The binder covers a largely nonpolar patch on a Clp R domain-containing protein from a Dehalococcoidia bacterium. Helices supply most of the leucine, valine and phenylalanine side chains of this surface, while polar groups and loops lie around them.

Target sequence: MTPDGEEAVRFLDILTTASSVAHARRADAVAAVHLLEAIDVLTGAPEPDDVGPSASPLGHRRTELSAEPAVRELTQRWFARLGGTPEASLDADALTELRTEIETLVRS

Starting design, a 74-residue minibinder with three helices: SARHRNYFQLQVIAGAAIERTAAEIRRIRRERPGLSRREQRRLARRLFRERFRRFGGPPEEAEYFLEDVDRAIA

The predicted pose of the binder on its target:
Amino acid sequence: MTPDGEEAVRFLDILTTASSVAHARRADAVAAVHLLEAIDVLTGAPEPDDVGPSASPLGHRRTELSAEPAVRELTQRWFARLGGTPEASLDADALTELRTEIETLVRS
Amino acid sequence: SARHRNYFQLQVIAGAAIERTAAEIRRIRRERPGLSRREQRRLARRLFRERFRRFGGPPEEAEYFLEDVDRAIA
Repeated sequence: MTPDGEEAVRFLDILTTASSVAHARRADAVAAVHLLEAIDVLTGAPEPDDVGPSASPLGHRRTELSAEPAVRELTQRWFARLGGTPEASLDADALTELRTEIETLVRS
Repeated sequence: SARHRNYFQLQVIAGAAIERTAAEIRRIRRERPGLSRREQRRLARRLFRERFRRFGGPPEEAEYFLEDVDRAIA
């Protein structure tokens, strides 16, 4: 296993994972801290698996967990920057930049 | 029915698709100034559905965002 070849992270997977984290923590919305945890999960940081699959059918999902406005704006900007496609992914440098922006949002 | 389990992901996909659709409608307005606003809305919604699908949005979820499409091209 080579670390260089495994550093690309799919952007939409970050969003899915963040929602799962927020749901498991019984949050009212996806916040910046949930994005940070999602990145840690996807980059292999050790963490107990509290982020199980959603118990609700997707038919109820439109109102269940939306993102806080600042989180939505940040992630929409990044999705567009990465090409706006389902294959959009981040290499290590982009992921570091994204993480830095999220950390700034958490502190604000 | 099986829907995407992550509404946050859908919001982000829809936002990108709306942005692309609004840009195209602005271009069409310059090129076809006689096209009615009703026809522009109808075209925008059709373009949005196609882009939403291409960006990975499940087709059945597109309906949640049509009012946002209308606002974006207003």

The structures and binding effects described here may be plausible, but all are computed and none is measured. Every substitution is made in the binder, and each mutant is compared with the current lead, initially the starting design.

## Mutant 1: Y7S

Binder Tyr7, in the first helix, rests against target Ser66. Does Y7S strengthen or weaken the complex?

Result: It is predicted to weaken it. The mutant has no reliable pose, but serine may be too short to reach across to this target loop.

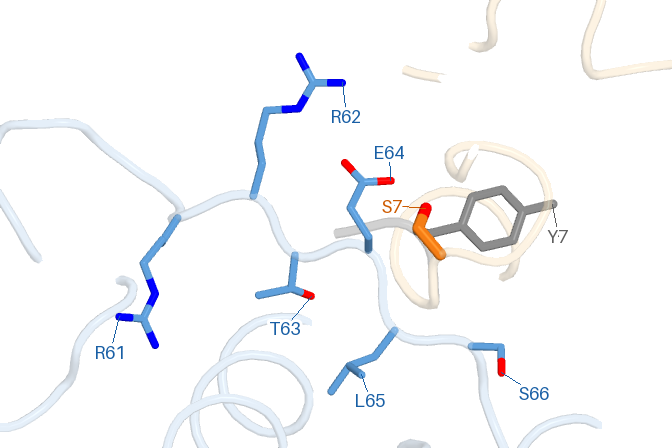
Y7S near target Glu64, Leu65 and Ser66, with the old side chain gray, the new one orange and target residues blue. Dashes in these pictures mark polar contacts in a single prediction; only those that persist from model to model count as bonds in the text.

## Mutant 2: N6Q/R54W

Binder Asn6, in a loop, hydrogen-bonds to target Ser19 and the Thr16 backbone. Binder Arg54, in the second helix, grazes target Pro86. Does N6Q/R54W bind more tightly than the current lead?

Result: No, less tightly in the prediction, and its placement is uncertain. The longer glutamine could misalign the hydrogen bonds, or tryptophan could crowd the edge of the interface.

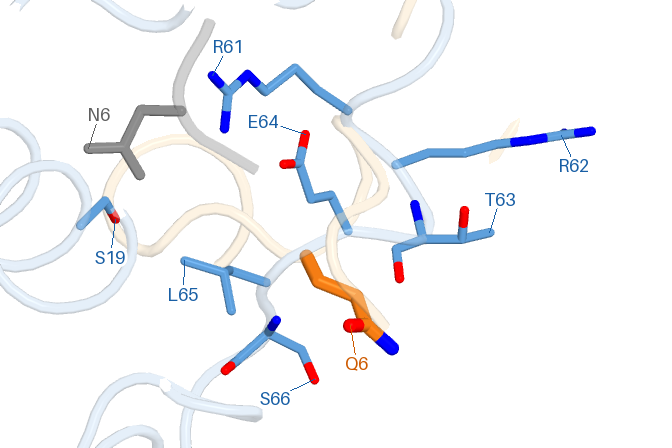
N6Q with target Ser19 and the stretch from Arg61 to Ser66.

## Mutant 3: R54K

Here binder Arg54, with its faint contact to target Pro86, changes alone. Would you expect R54K to help the binder engage the target?

Result: No, predicted engagement seems unaffected, and the lead stays. Lysine skims target Gly84, Thr85 and Pro86, while binder Arg20 gains a hydrogen bond to the target Ala80 backbone. Exchanging two positive side chains probably matters little at this fringe.

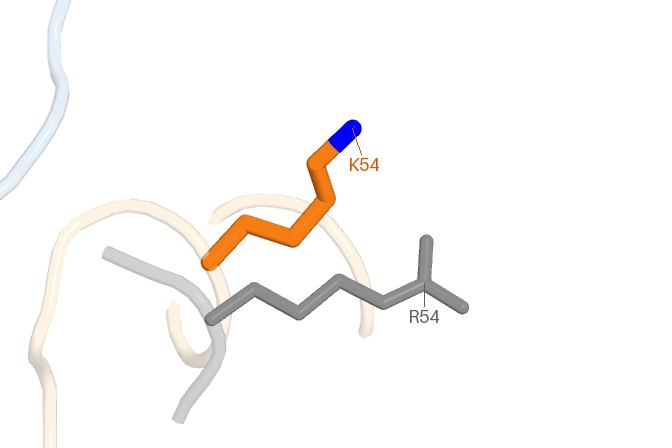
R54K, with no target residue close enough to be drawn.

## Mutant 4: E19Y

Binder Glu19, in the first helix, only just reaches target Ala80. Does E19Y strengthen binding?

Result: No, predicted binding gets weaker. No dependable pose emerges, and so light an original contact does not explain the loss.

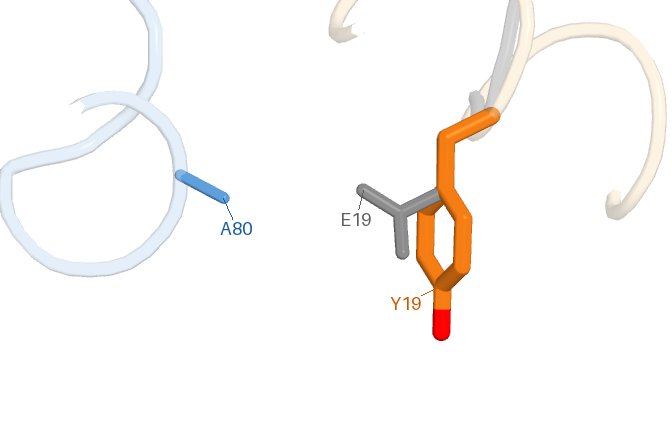
E19Y beside target Ala80.

## Mutant 5: G56N/Y64K

Binder Gly56, in a loop, brushes target Pro86. Binder Tyr64, in the third helix, has no lasting target contact. Would G56N/Y64K be worth keeping?

Result: Not especially; computed binding barely changes. Asn56 settles against target Pro86 without evident benefit, and Lys64 still finds no steady partner on the target.

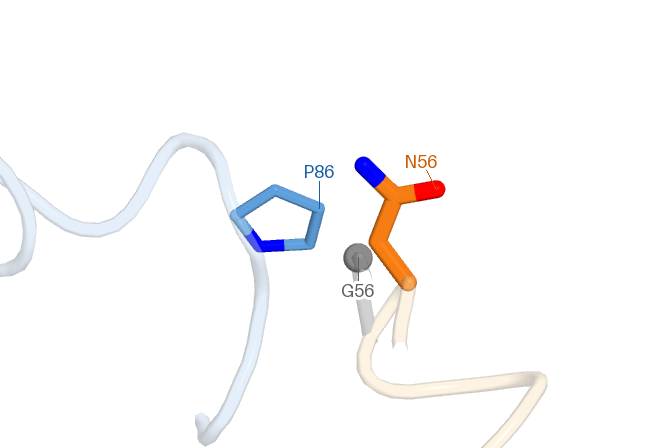
G56N beside target Pro86.

## Mutant 6: F8T

Binder Phe8, in the first helix, nestles among target Leu15, Val30, Leu35, Ala67, Val71 and Thr75. Does F8T strengthen or weaken the complex?

Result: It weakens the modelled complex and leaves the pose unresolved. Small, polar threonine probably cannot fill the nonpolar pocket that holds the aromatic ring.

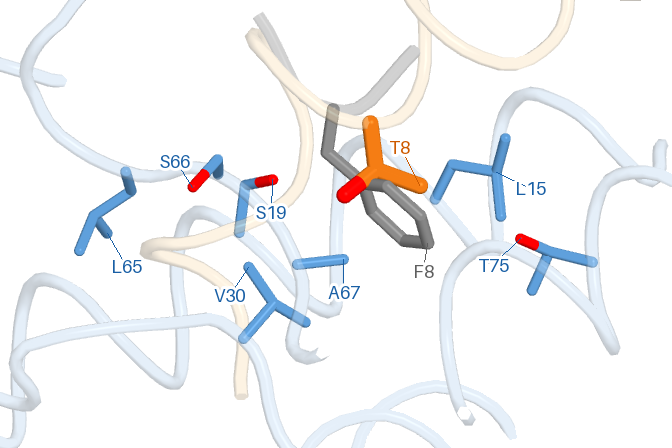
F8T among target Leu15, Val30, Ala67 and Thr75.

## Mutant 7: Q11E/F55G

Binder Gln11, in the first helix, touches target Ser66 and hydrogen-bonds to the Ala67 backbone. Binder Phe55, in the second helix, lies against target Gly84. Does Q11E/F55G bind more tightly than the current lead?

Result: Yes, it is predicted to bind far more tightly, and it becomes the current lead. Glu11 hydrogen-bonds to target Ser66 and meets Arg72, while Gly55 lightly contacts target Leu12, Phe79 and the Gly84 to Pro86 loop. Target Gln76 loses contact with binder Val12 but gains a hydrogen bond to the binder Gly15 backbone. Glutamate may complement the positive arginine, and removing the ring may let the binder seat better, but neither effect is isolated.

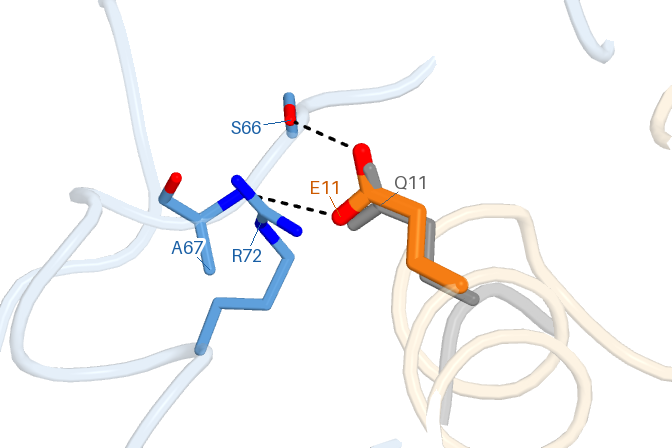
Q11E with target Ser66, Ala67 and Arg72.

## Mutant 8: L10E/V12F

In the binder's first helix, Leu10 makes no steady target contact, while Val12 fits against target Leu15, Thr75 and Phe79. Would you expect L10E/V12F to help engagement?

Result: No, it is expected to hinder engagement severely. No trustworthy pose is found. Phenylalanine may overfill the space that holds valine, although replacing leucine with a charged residue could also disturb the binder's fold.

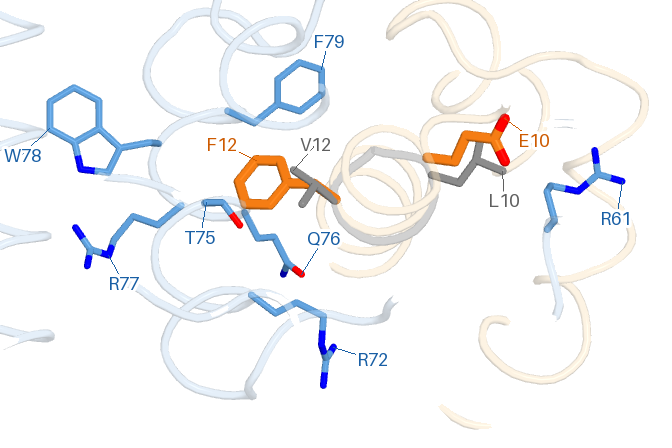
L10E/V12F with target residues including Arg72, Thr75, Gln76 and Phe79.

## Mutant 9: V12T

Binder Val12, against target Leu15, Thr75 and Phe79, now becomes a polar residue of similar shape. Does V12T strengthen binding?

Result: No, predicted binding stays about the same, so valine remains. Threonine keeps those contacts and hydrogen-bonds to target Thr75. The backbone hydrogen bond to target Gln76 shifts from binder Gly15 to Glu11. Threonine's new bond may merely repay the cost of burying a hydroxyl.

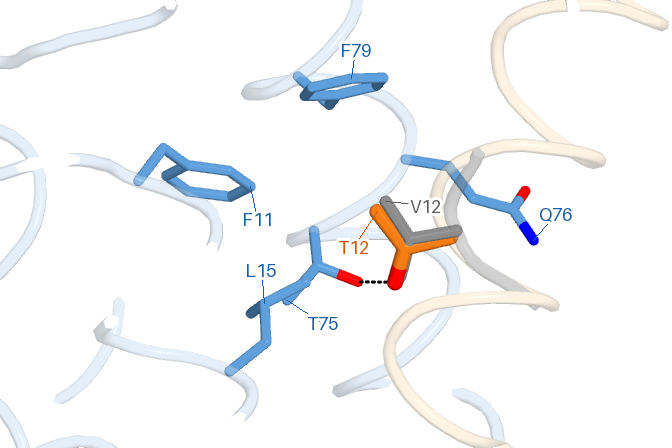
V12T among target Leu15, Thr75, Gln76 and Phe79.

## Mutant 10: A16V

Binder Ala16, in the first helix, makes glancing contact with target Gln76 and Phe79. Would A16V be worth keeping?

Result: Yes, predicted binding improves, and this becomes the current lead. Valine presses against target Gln76, Phe79 and Ala80, probably filling space that alanine leaves open. Binder Val12 regains target Gln76, and binder Arg20 hydrogen-bonds to the target Ala80 backbone. Binder Asn6 and Gly15 lose their bonds to target Ser19 and Gln76, respectively.

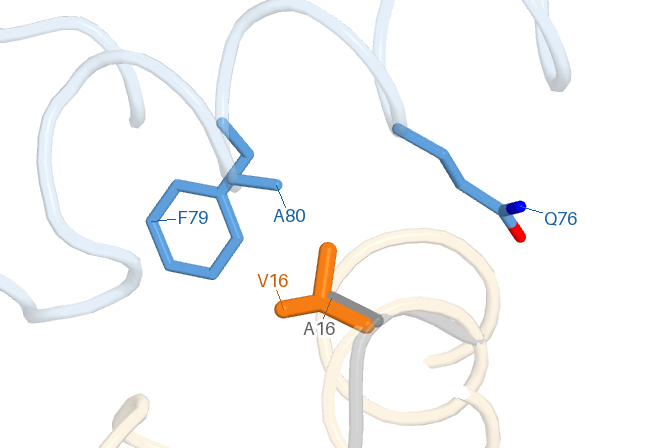
A16V with target Gln76, Phe79 and Ala80.

## Mutant 11: E11T

Binder Glu11 now lies against target Ser66 and Arg72. Does E11T strengthen or weaken the complex?

Result: It does neither in the prediction, and glutamate stays. Threonine only grazes target Arg72 and Gln76, but binder Asn6 hydrogen-bonds to target Ser19, and the binder Tyr7 backbone to target Glu64. These bonds may compensate, and a negative charge here appears dispensable.

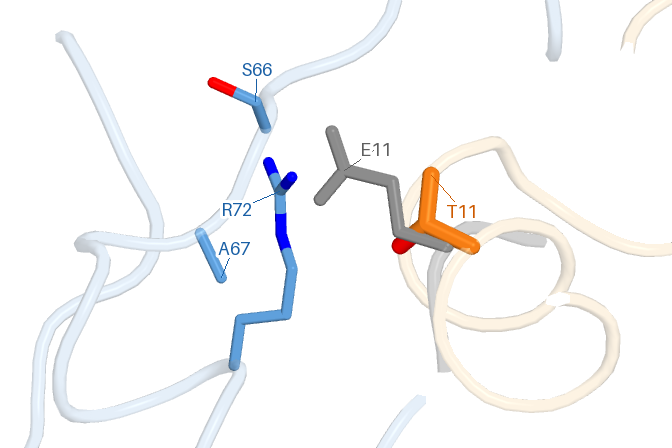
E11T with target Ser66, Ala67 and Arg72.

## Mutant 12: V12I/R20T

Binder Val12 contacts target Leu15, Thr75, Gln76 and Phe79. Farther along the same helix, Arg20 hydrogen-bonds to the target Ala80 backbone. Does V12I/R20T bind more tightly than the current lead?

Result: No, just as tightly as modelled, so the lead is unchanged. Ile12 additionally reaches target Arg72, Thr20 loses touch with the target, and binder Gly15 regains its bond to target Gln76. The substitutions may offset each other, or both may matter little.

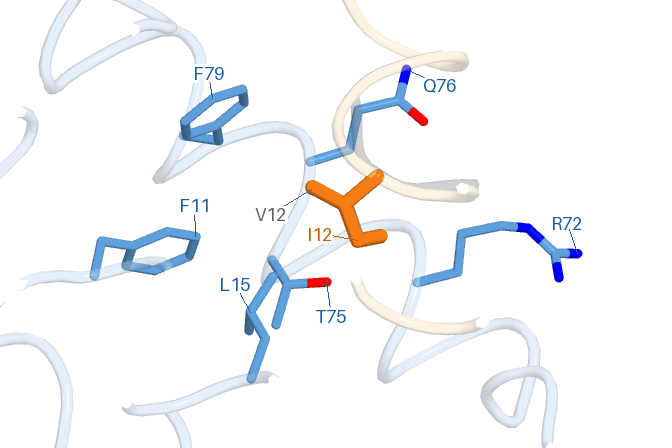
V12I among target Leu15, Arg72, Thr75, Gln76 and Phe79.

## Mutant 13: R3P

Binder Arg3, in the opening loop, brushes target Glu64. Would you expect R3P to help engagement?

Result: No, computed engagement seems unaffected, and arginine stays. Proline makes no steady target contact, while binder Arg5 comes to rest on target Thr63. The original contact probably contributes little.

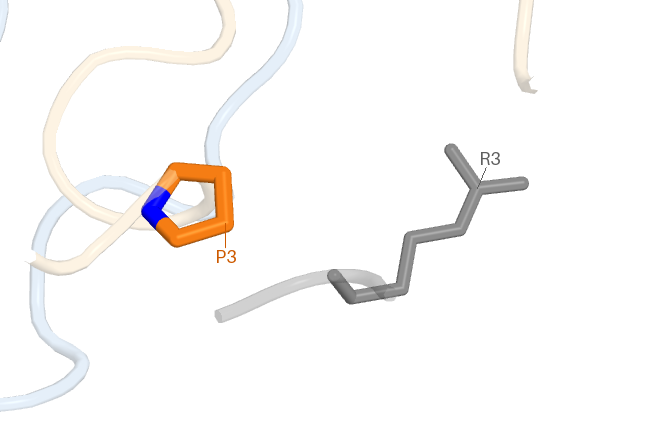
R3P, with no target residue near enough to be drawn.

## Mutant 14: Y7W/E11K

Binder Tyr7 lies on target Glu64 and Ser66, and binder Glu11 on target Ser66 and Arg72. Does Y7W/E11K strengthen binding?

Result: No, predicted binding gets much weaker, and the binder cannot be placed with confidence. Lysine may repel target Arg72, and the broad tryptophan ring may fit the loop poorly. Either or both could be responsible.

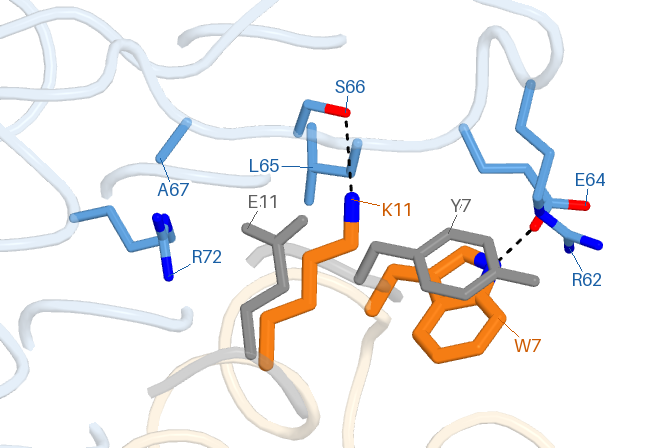
Y7W/E11K with target Glu64, Leu65, Ser66 and Arg72.

## Mutant 15: N6H/G15K

In the current lead, binder Asn6 has no steady target contact, and Gly15, in the first helix, lightly meets target Gln76. Would N6H/G15K be worth keeping?

Result: No, predicted binding declines sharply. His6 finds no steady target partner, while Lys15 leans on target Gln76. Binder Phe8 loses target Leu35, binder Gln9 its hydrogen bond to the target Leu12 backbone, and binder Glu11 its contact with target Ser66. Lysine may lever the helix away, though histidine's share is unknown.

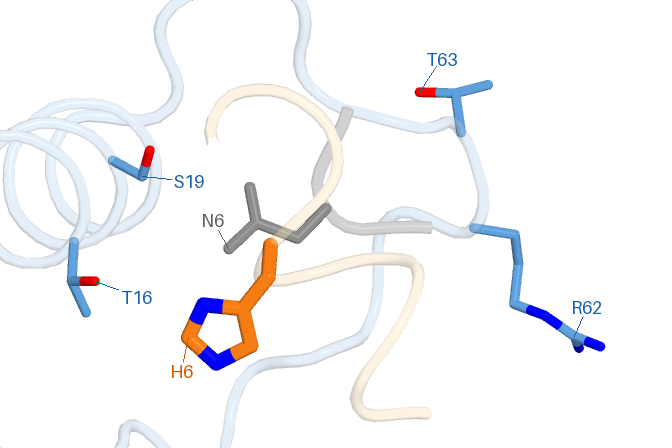
N6H with target Thr16, Ser19, Arg62 and Thr63.

## Mutant 16: Y7R

Binder Tyr7, resting on target Glu64 and Ser66, now changes alone. Does Y7R strengthen or weaken the complex?

Result: It strengthens the predicted complex and gives the new current lead. Arg7 lies along target Glu64 and Leu65, hydrogen-bonds to Ser66, and bonds through its own backbone to Glu64. Binder Asn6 again bonds to target Ser19, and the binder Glu11 and Gly15 backbones bond to target Arg72 and Gln76, although binder Val12 loses Gln76. A long, flexible, positive side chain plausibly suits this loop and its glutamate.

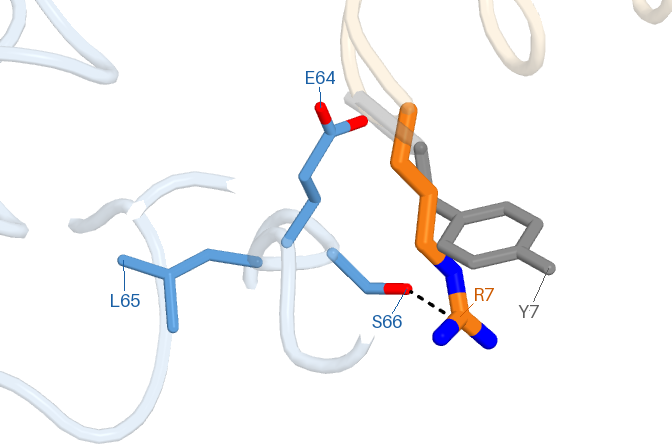
Y7R with target Glu64, Leu65 and Ser66.

## Mutant 17: Q9R/E11R

Binder Gln9, in the first helix, touches target Leu15 and hydrogen-bonds to Thr16 and the Leu12 backbone. Binder Glu11 bonds to target Ser66 and, through its backbone, to Arg72. Does Q9R/E11R bind more tightly than the current lead?

Result: No, far less tightly in the prediction, with no reliable pose. Arg9 may break glutamine's hydrogen bonds, and Arg11 may repel target Arg72. Their effects cannot be separated.

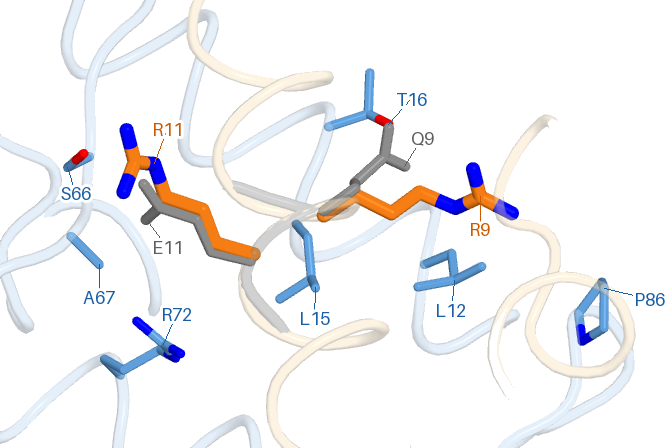
Q9R/E11R with target Leu12, Leu15, Thr16, Ser66 and Arg72.

## Mutant 18: F8A/G55N

Binder Phe8 fills the pocket around target Leu15, Val30 and Leu35, while binder Gly55 skims target Leu12, Phe79 and the Gly84 to Pro86 loop. Would you expect F8A/G55N to help engagement?

Result: No, it is expected to hinder engagement greatly, and the pose is uncertain. An emptied pocket would agree with the F8T outcome, but asparagine may also crowd the target loop.

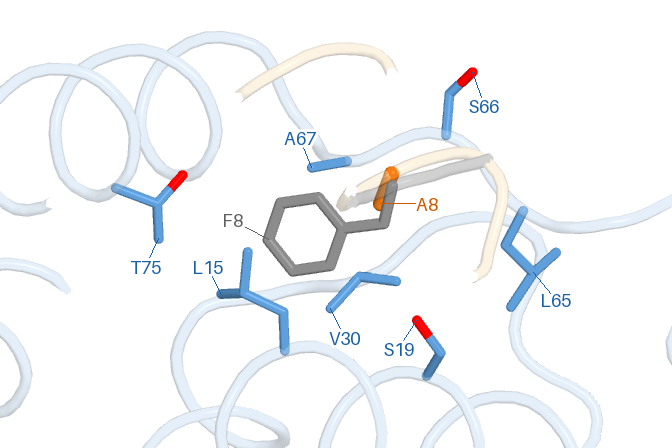
F8A among target Leu15, Val30, Ala67 and Thr75.

## Mutant 19: G56F

Binder Gly56 still makes only light contact with target Pro86. Does G56F strengthen binding?

Result: No, computed binding gets much weaker. Phe56 rests on target Pro86, and binder Glu11 loses its backbone hydrogen bond to target Arg72. The contacts alone hardly explain so large a loss. Since asparagine is tolerated here in the starting design, the ring's bulk is a likelier cause than a strict need for glycine.

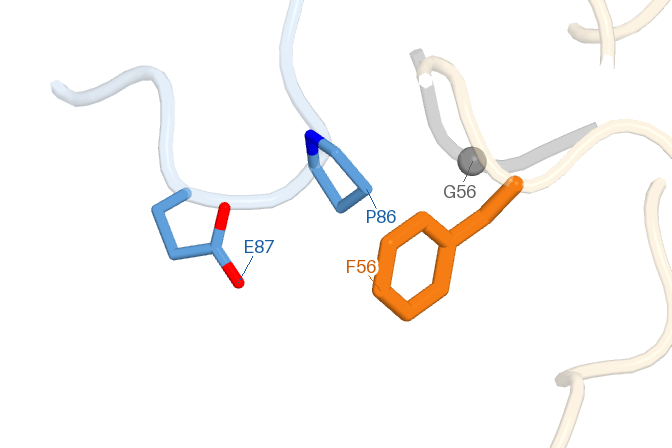
G56F beside target Pro86 and Glu87.

## What this target wants

The best design carries Y7R/Q11E/A16V/F55G. It is predicted to bind far better than the starting design, and its interface is modelled with confidence.

Final sequence: SARHRNRFQLEVIAGVAIERTAAEIRRIRRERPGLSRREQRRLARRLFRERFRRGGGPPEEAEYFLEDVDRAIA

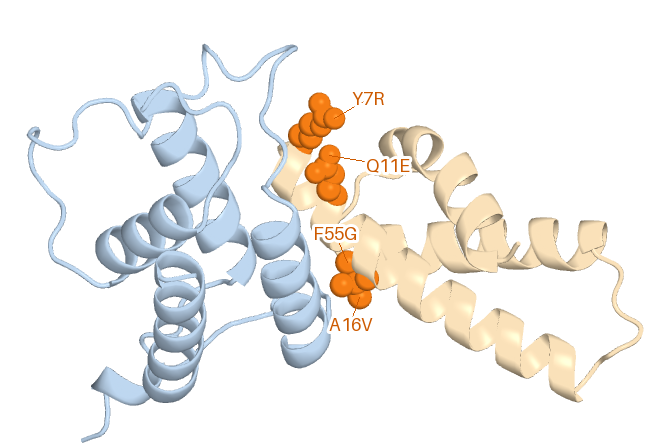
The whole final complex, with the target pale blue, the binder pale orange and the side chains that differ from the start as orange spheres.

The predictions favor an interface carried by the binder's first helix. Phe8 supplies a large nonpolar ring for the pocket around target Leu15, Val30 and Leu35. Binder Val12, Ile13 and Val16 cover target Phe79 with branched side chains. Valine outperforms alanine at position 16, while position 12 also accepts threonine or, alongside R20T, isoleucine.

Around this core, the predictions favor polar partners: binder Arg7 along the target Glu64 to Ser66 loop, binder Asn6 at target Ser19, and binder Gln9 at target Leu12 and Thr16. Glutamate or threonine serves at binder position 11, beside target Arg72. Glycine at binder positions 15, 55 and 56 probably leaves room for a close approach.

The predictions argue against shrinking binder Phe8, and against serine at position 7, tyrosine at 19 or phenylalanine at 56. Paired substitutions also suggest, less certainly, avoiding a positive charge at 11, arginine at 9, an aromatic ring at 12 and a long side chain at 15.